A binder for this site on UDP-N-acetyl-D-mannosamine dehydrogenase from Pseudogracilibacillus auburnensis faces a chemical problem: hydrophobic side chains lie among acidic and basic ones, and covering the former risks stripping water from the latter. All structures here are models, and every effect on binding comes from a calculated interface score, not a measurement.

Target sequence: MPTHVLKRIRDIMREHNIKDISKVGLYGLTYKENVDDTRESPTLQILERMDEHLAFGVKVFDPFVKERIVDHQFKNFEDFINEIEILVIMVGHDHIKNNMELIKDKFILDTRNICTFEGTYKL

Starting 90-residue minibinder: NNNDEDEEARNRRLKRRLRRILRRMRAVVRALGARGLGTPEEMAKFRHVLRRGEELLASPAEYDWEWIVLLAEDELSQALAIYRAYLRAQ

In silico complex, binder last:
Amino acid sequence: MPTHVLKRIRDIMREHNIKDISKVGLYGLTYKENVDDTRESPTLQILERMDEHLAFGVKVFDPFVKERIVDHQFKNFEDFINEIEILVIMVGHDHIKNNMELIKDKFILDTRNICTFEGTYKL
Amino acid sequence: NNNDEDEEARNRRLKRRLRRILRRMRAVVRALGARGLGTPEEMAKFRHVLRRGEELLASPAEYDWEWIVLLAEDELSQALAIYRAYLRAQ
């Protein structure tokens, strides 16, 4: 899973000539939807793999994880969205399902199949 | 078989390119340091890229070398742009 997500991010960056990893945002830090438990988080695994690849500065947001546990973790969703060009949806919290209008203009890797509009990238 | 050897050869070329990128980054960092230029944040990031890049090249693990080179090239481009901007301000 983590390796495949990394390949998809790379492919999207290349397709759109995005070279700055800080334009990539990972949404969701938990294993399960609508909880704040980060145990066995796929996103934490991906962040470790990104650090291994010189992918420093990727942005992170989760509406339920209030404490800062990783670098570049945002507290405000709109601030997070306004800072990125590529959104990677790792967790399908109800929060993002209720904010689809705010993400439609991004290049989206939707690993959870939760987007209700066309044009998203899948795994 | 041939596909495995082609990928190995490609990865060797990408590692050589990474080594060249890191050498250029080291030169930029030294030049900035010698002139007292670069914010602490800028210099810390450049040094982190150098340290991590050297660790990658020393590691026996398999990595996505094409992506590593892409990211390293961008870091070098940023470092060069910052260096040139400081020189123009002199």
């Amino acid at each position: 899973m983590p390796t495949h997500v990394l390949k998809r991010i790379r492919d999207i960056m290349r397709e759109h000539n995005i070279k700055d990893i800080s334009k990539v945002g990972l949404y969701g830090l938990t294993y399960k939807e609508n909880v704040d438990d980060t145990r066995e988080s796929p996103t934490l695994q991906i962040l470790e793999r990104m650090d291994e690849h010189l992918a420093f500065g990727v942005k992170v947001f989760d509406p339920f994880v209030k404490e800062r546990i990783v670098d570049h973790q945002f507290k405000n969703f709109e601030d997070f969205i306004n800072e990125i060009e590529i959104l990677v949806i790792m967790v399908g919290h109800d929060h993002i399902k209720n904010n689809m209008e705010l993400i439609k203009d991004k290049f989206i890797l939707d690993t959870r199949n939760i987007c209700t509009f066309e044009g998203t990238y899948k795994l | 078989n041939n596909n495995d050897e082609d990928e190995e050869a490609r990865n060797r070329r990408l590692k050589r390119r990474l080594r060249r990128i890191l050498r250029r980054m080291r030169a930029v960092v030294r030049a900035l340091g010698a002139r007292g230029l670069g914010t602490p944040e800028e210099m810390a990031k450049f040094r982190h890229v150098l340290r991590r890049g050297e660790e990658l090249l020393a590691s026996p693990a398999e990595y996505d070398w094409e992506w590593i080179v892409l990211l390293a090239e961008d870091e070098l481009s940023q470092a060069l742009a910052i260096y040139r901007a400081y020189l123009r301000a002199q």

Mutations always refer to the binder. Each trial modifies the incumbent, the best design so far, and is compared with it.

## Trial 1: position 64

Problem: What does D64N do in the loop before helix 3?

Solution: It underperforms in silico. D64 forms a salt bridge with target R10 and a backbone hydrogen bond to target H53, whereas the variant cannot be placed confidently. Asparagine is similar in size but neutral, suggesting that charge matters. D64 stays.

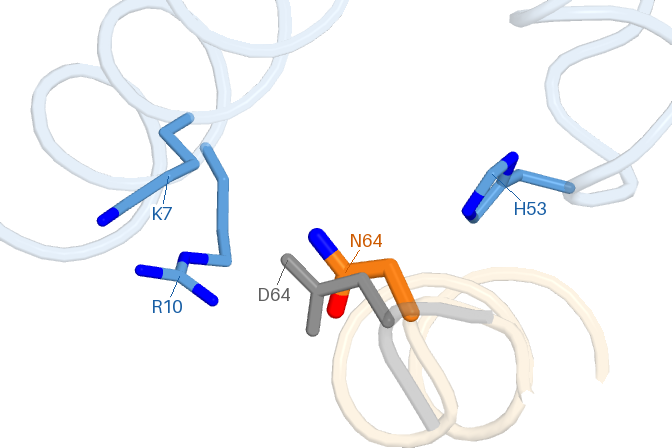
D64N laid onto the earlier design's pose, with the old side chain gray, the new one orange and target K7, R10 and H53 blue. The close-ups each come from a single predicted structure, whose polar contacts are dashed; the text follows the consensus of the predictions, so the two can differ.

## Trial 2: position 71

Problem: How does L71M, in helix 3, fare?

Solution: The modelled interaction gets much stronger. Methionine keeps leucine's contacts with target L54 and A55 and adds I21, probably through its longer, flexible chain. Binder W67 also trades target M50 for I9. L71M joins the incumbent.

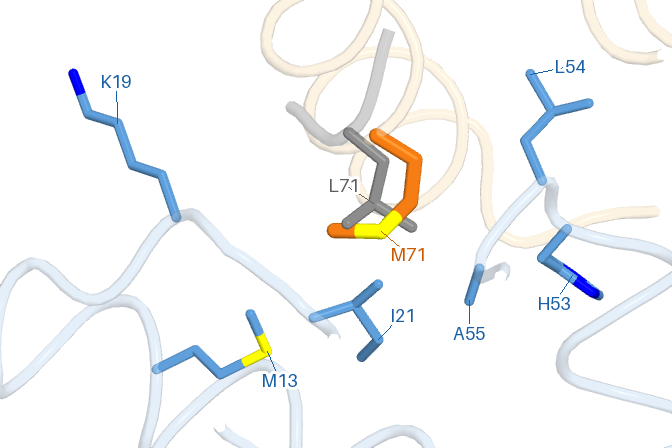
L71M with target M13, I21, L54 and A55.

## Trial 3: position 71

Problem: What follows from M71I?

Solution: The predicted effect is strongly negative. Isoleucine touches the same target residues, and binder L70 gains target M13, so the contacts do not explain the loss. Branching near the backbone may fit poorly. M71 stays.

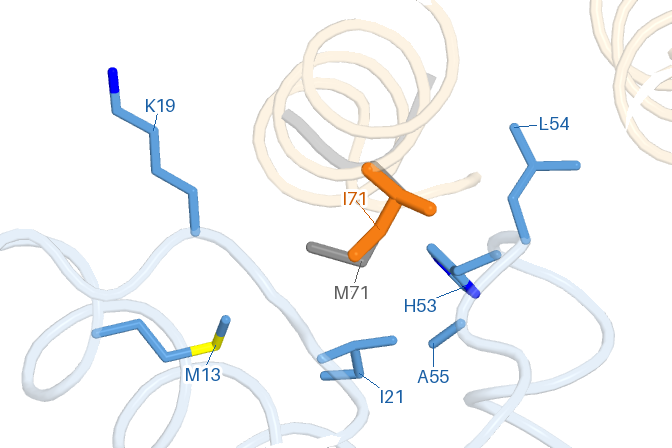
M71I with target M13, I21, L54 and A55.

## Trial 4: position 67

Problem: What is the effect of W67Y in helix 3?

Solution: It is predicted to be very damaging. Tryptophan nestles among target L6, I9, R10, M13, I21, H53 and A55, but tyrosine yields no reliable pose. Its hydroxyl may be costly to bury in this largely hydrophobic pocket. The incumbent stands.

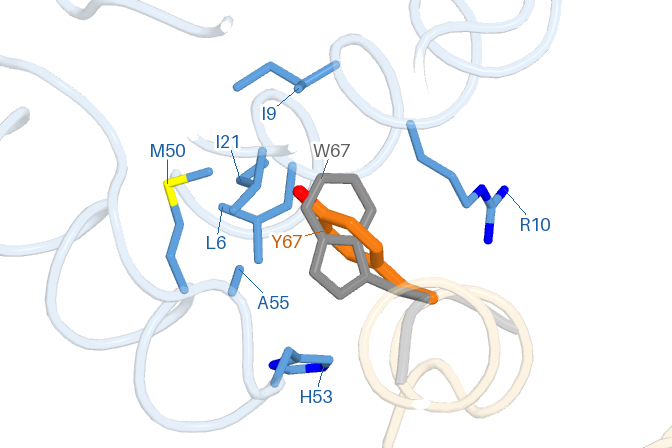
W67Y with target L6, I9, R10, I21, H53 and A55.

## Trial 5: position 64

Problem: How does D64T compare?

Solution: It is far inferior by the score. Where aspartate bonds to target R10 and H53, threonine leaves the binding mode uncertain. Like asparagine, it is neutral, again pointing to charge. D64 remains.

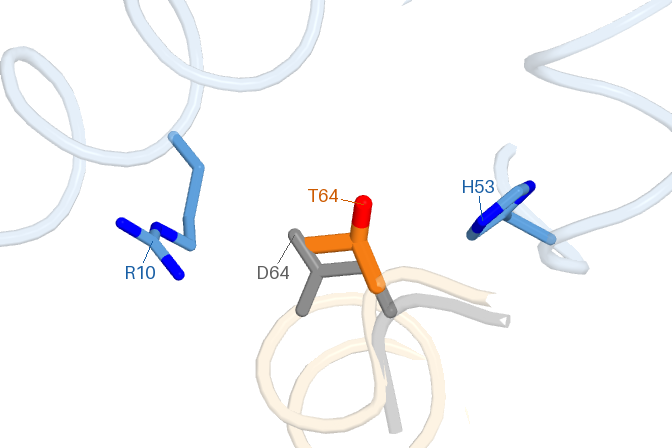
D64T with target R10 and H53.

## Trial 6: position 67

Problem: What happens with W67F?

Solution: It greatly outperforms the incumbent in silico. Phenylalanine keeps target L6, R10, I21 and A55 while losing I9, M13 and H53 in this model, and binder M71 picks up M13. A compact ring without polar atoms plausibly fits better. W67F is carried forward.

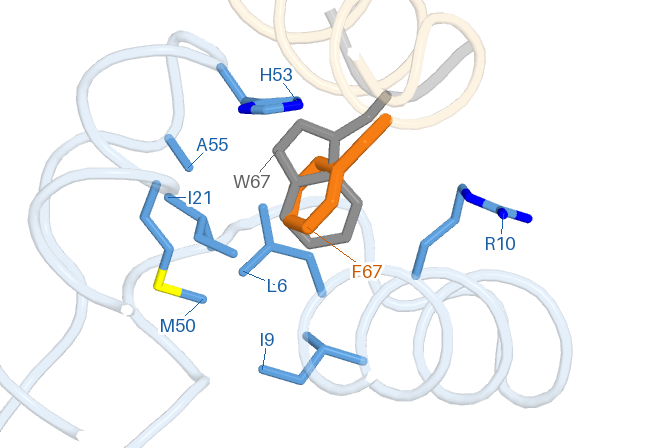
W67F with target L6, I9, R10, I21, H53 and A55.

## Trial 7: positions 56 and 74

Problem: What does L56H+D74E, spanning helices 2 and 3, do?

Solution: The modelled interaction gets much weaker. Binder H56 gives up leucine's packing on target L54 for a backbone hydrogen bond to target E52. Binder E74 still touches target K19 and avoids the like charge of D20, while binder M71 loses target M13. Lost hydrophobic contact could be responsible, but neither mutation is isolated. Both are dropped.

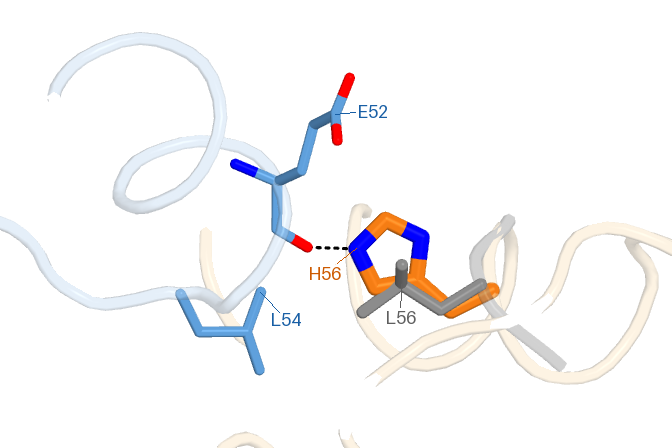
L56H with target E52 and L54.

## Trial 8: positions 52 and 66

Problem: How does R52K+E66D, in helices 2 and 3, fare?

Solution: The pair is predicted to be tolerated, with no real gain. Binder K52 keeps target L54 and adds target E52. Binder E66 forms salt bridges with target R10 and R14; the shorter D66 touches both but bridges only to R14. Preserved charges may explain the tie. The incumbent stays.

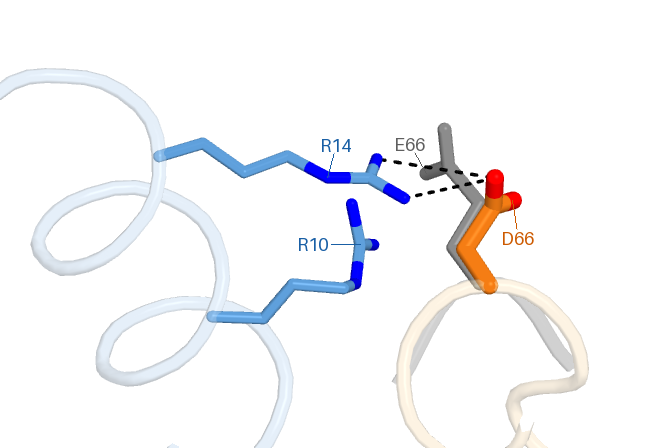
E66D with target R10 and R14.

## Trial 9: position 66

Problem: And E66D alone?

Solution: The predicted effect is neutral. Aspartate again loses the salt bridge to target R10 and keeps that to R14, adding a backbone hydrogen bond there. Either acid seems to suit these arginines. E66 is retained.

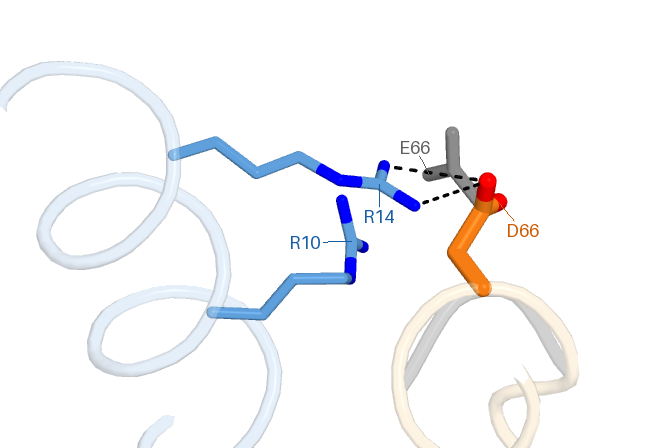
E66D alone with target R10 and R14.

## Trial 10: position 70

Problem: What does L70F do in helix 3?

Solution: It underperforms badly in silico. Leucine only grazes target R10, M13 and R14, while phenylalanine rests against M13 and R14. However, binder F67 exchanges target I21 for H53, and binder D64 stops packing against target R10. The ring may displace its neighbours. L70 stays.

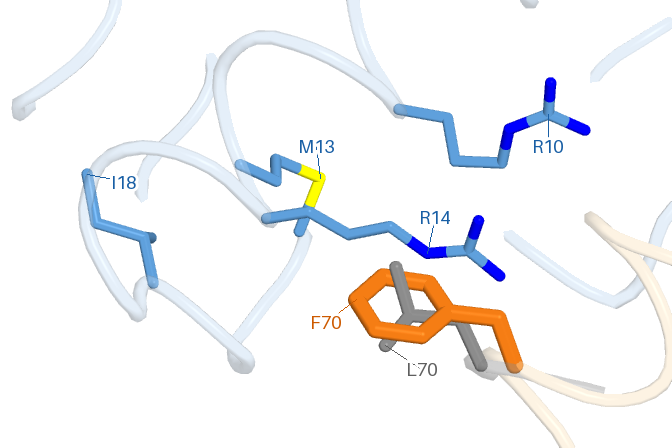
L70F with target R10, M13, R14 and I18.

## Trial 11: position 68

Problem: How does I68V, in helix 3, compare?

Solution: It is about level by the score. Valine touches target H53 and L54 just as isoleucine does, so the extra carbon appears dispensable. Binder R52 gains a salt bridge with target D51, without evident benefit. The incumbent is unchanged.

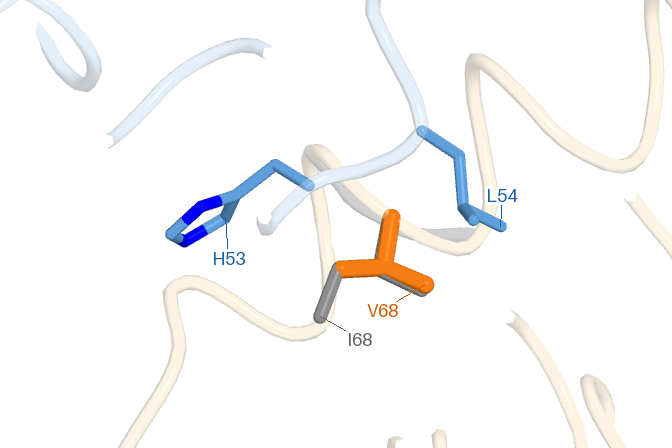
I68V with target H53 and L54.

## Trial 12: positions 49 and 68

Problem: What happens with V49F+I68V?

Solution: The combination is predicted to be advantageous. In helix 2, binder F49 extends valine's contact with target F56 to L54, while binder V68 keeps target H53 and L54. Binder R52 gains packing on target F56, plus a salt bridge and backbone hydrogen bond to target D51. Since I68V alone is neutral, the new ring probably supplies the gain. Both mutations are carried forward.

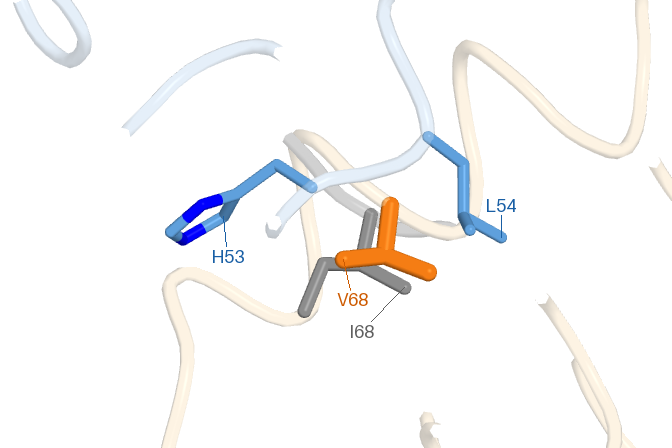
I68V, from V49F+I68V, with target H53 and L54.

## Trial 13: positions 48 and 67

Problem: What is the effect of H48W+F67D, in helices 2 and 3?

Solution: The predicted effect is severely negative. In the incumbent, H48 lies against target F56 and F67 fills the pocket; the variant has no dependable pose. Burying a carboxylate is a likely cause, although H48W is not tested alone. Neither is kept.

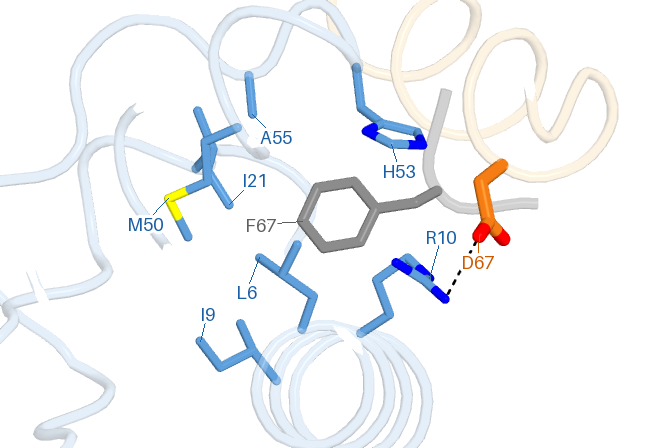
F67D with target L6, I9, R10, I21, H53 and A55.

## Trial 14: position 67

Problem: What follows from F67V?

Solution: The modelled interaction gets far weaker. Valine retains target L6 and R10 but loses I9, I21, H53 and A55. Though hydrophobic, it seems too small for the pocket. F67 stays.

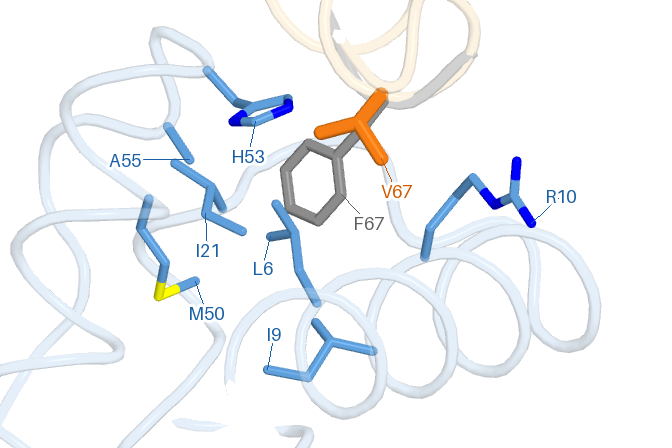
F67V with target L6, I9, R10, I21, H53 and A55.

## Trial 15: position 70

Problem: How does L70A fare?

Solution: It is much inferior by the score. In this incumbent leucine touches target M13, whereas alanine makes no lasting contact. Together with L70F, this suggests a need for intermediate size. L70 remains.

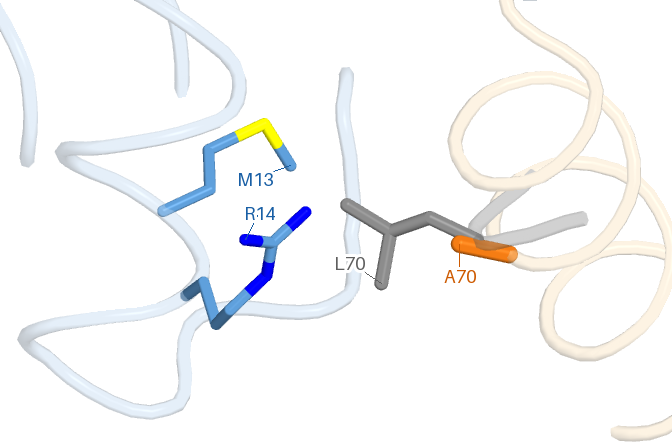
L70A with target M13 and R14.

## Trial 16: positions 64 and 73

Problem: What does D64E+E73D do?

Solution: The pair performs about equally in silico. Binder E64 keeps the backbone hydrogen bond to target H53 but leaves R10 to touch T3, K7 and H53, and binder F67 loses target I21. Position 73, in helix 3, makes no persistent contact with either acid. Negative charge at 64 may thus matter more than the particular salt bridge. The incumbent stands.

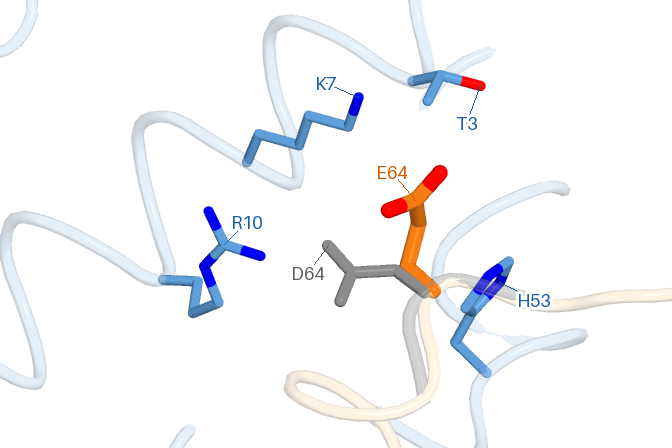
D64E with target T3, K7, R10 and H53.

## What the target wants

The best design comes from trial 12. It carries V49F+W67F+I68V+L71M, has a confidently modelled interface and far outperforms the start in silico.

Final sequence: NNNDEDEEARNRRLKRRLRRILRRMRAVVRALGARGLGTPEEMAKFRHFLRRGEELLASPAEYDWEFVVLMAEDELSQALAIYRAYLRAQ

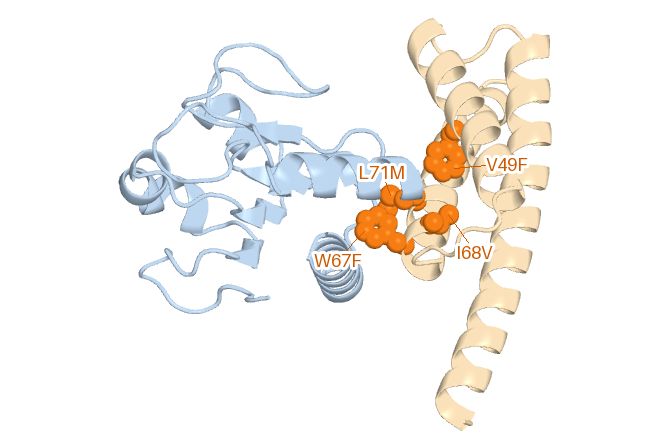
The final complex, with the target pale blue, the binder pale orange and side chains that differ from the start as orange spheres.

The predictions favor a hydrophobic centre of the right shape: phenylalanine at binder position 67, in the pocket around target L6, I9, I21 and A55; methionine at 71, against target I21, L54 and A55; and leucine at 70, beside target M13. Position 68 accepts valine or isoleucine, and phenylalanine at 49 appears useful for covering target L54 and F56.

Around this centre they favor an acid at binder position 64, near target R10 and H53, and accept either acid at 66, facing target R10 and R14. They argue against neutral replacements at 64, tyrosine, valine and probably aspartate at 67, isoleucine at 71, alanine or phenylalanine at 70, and the pairing L56H+D74E.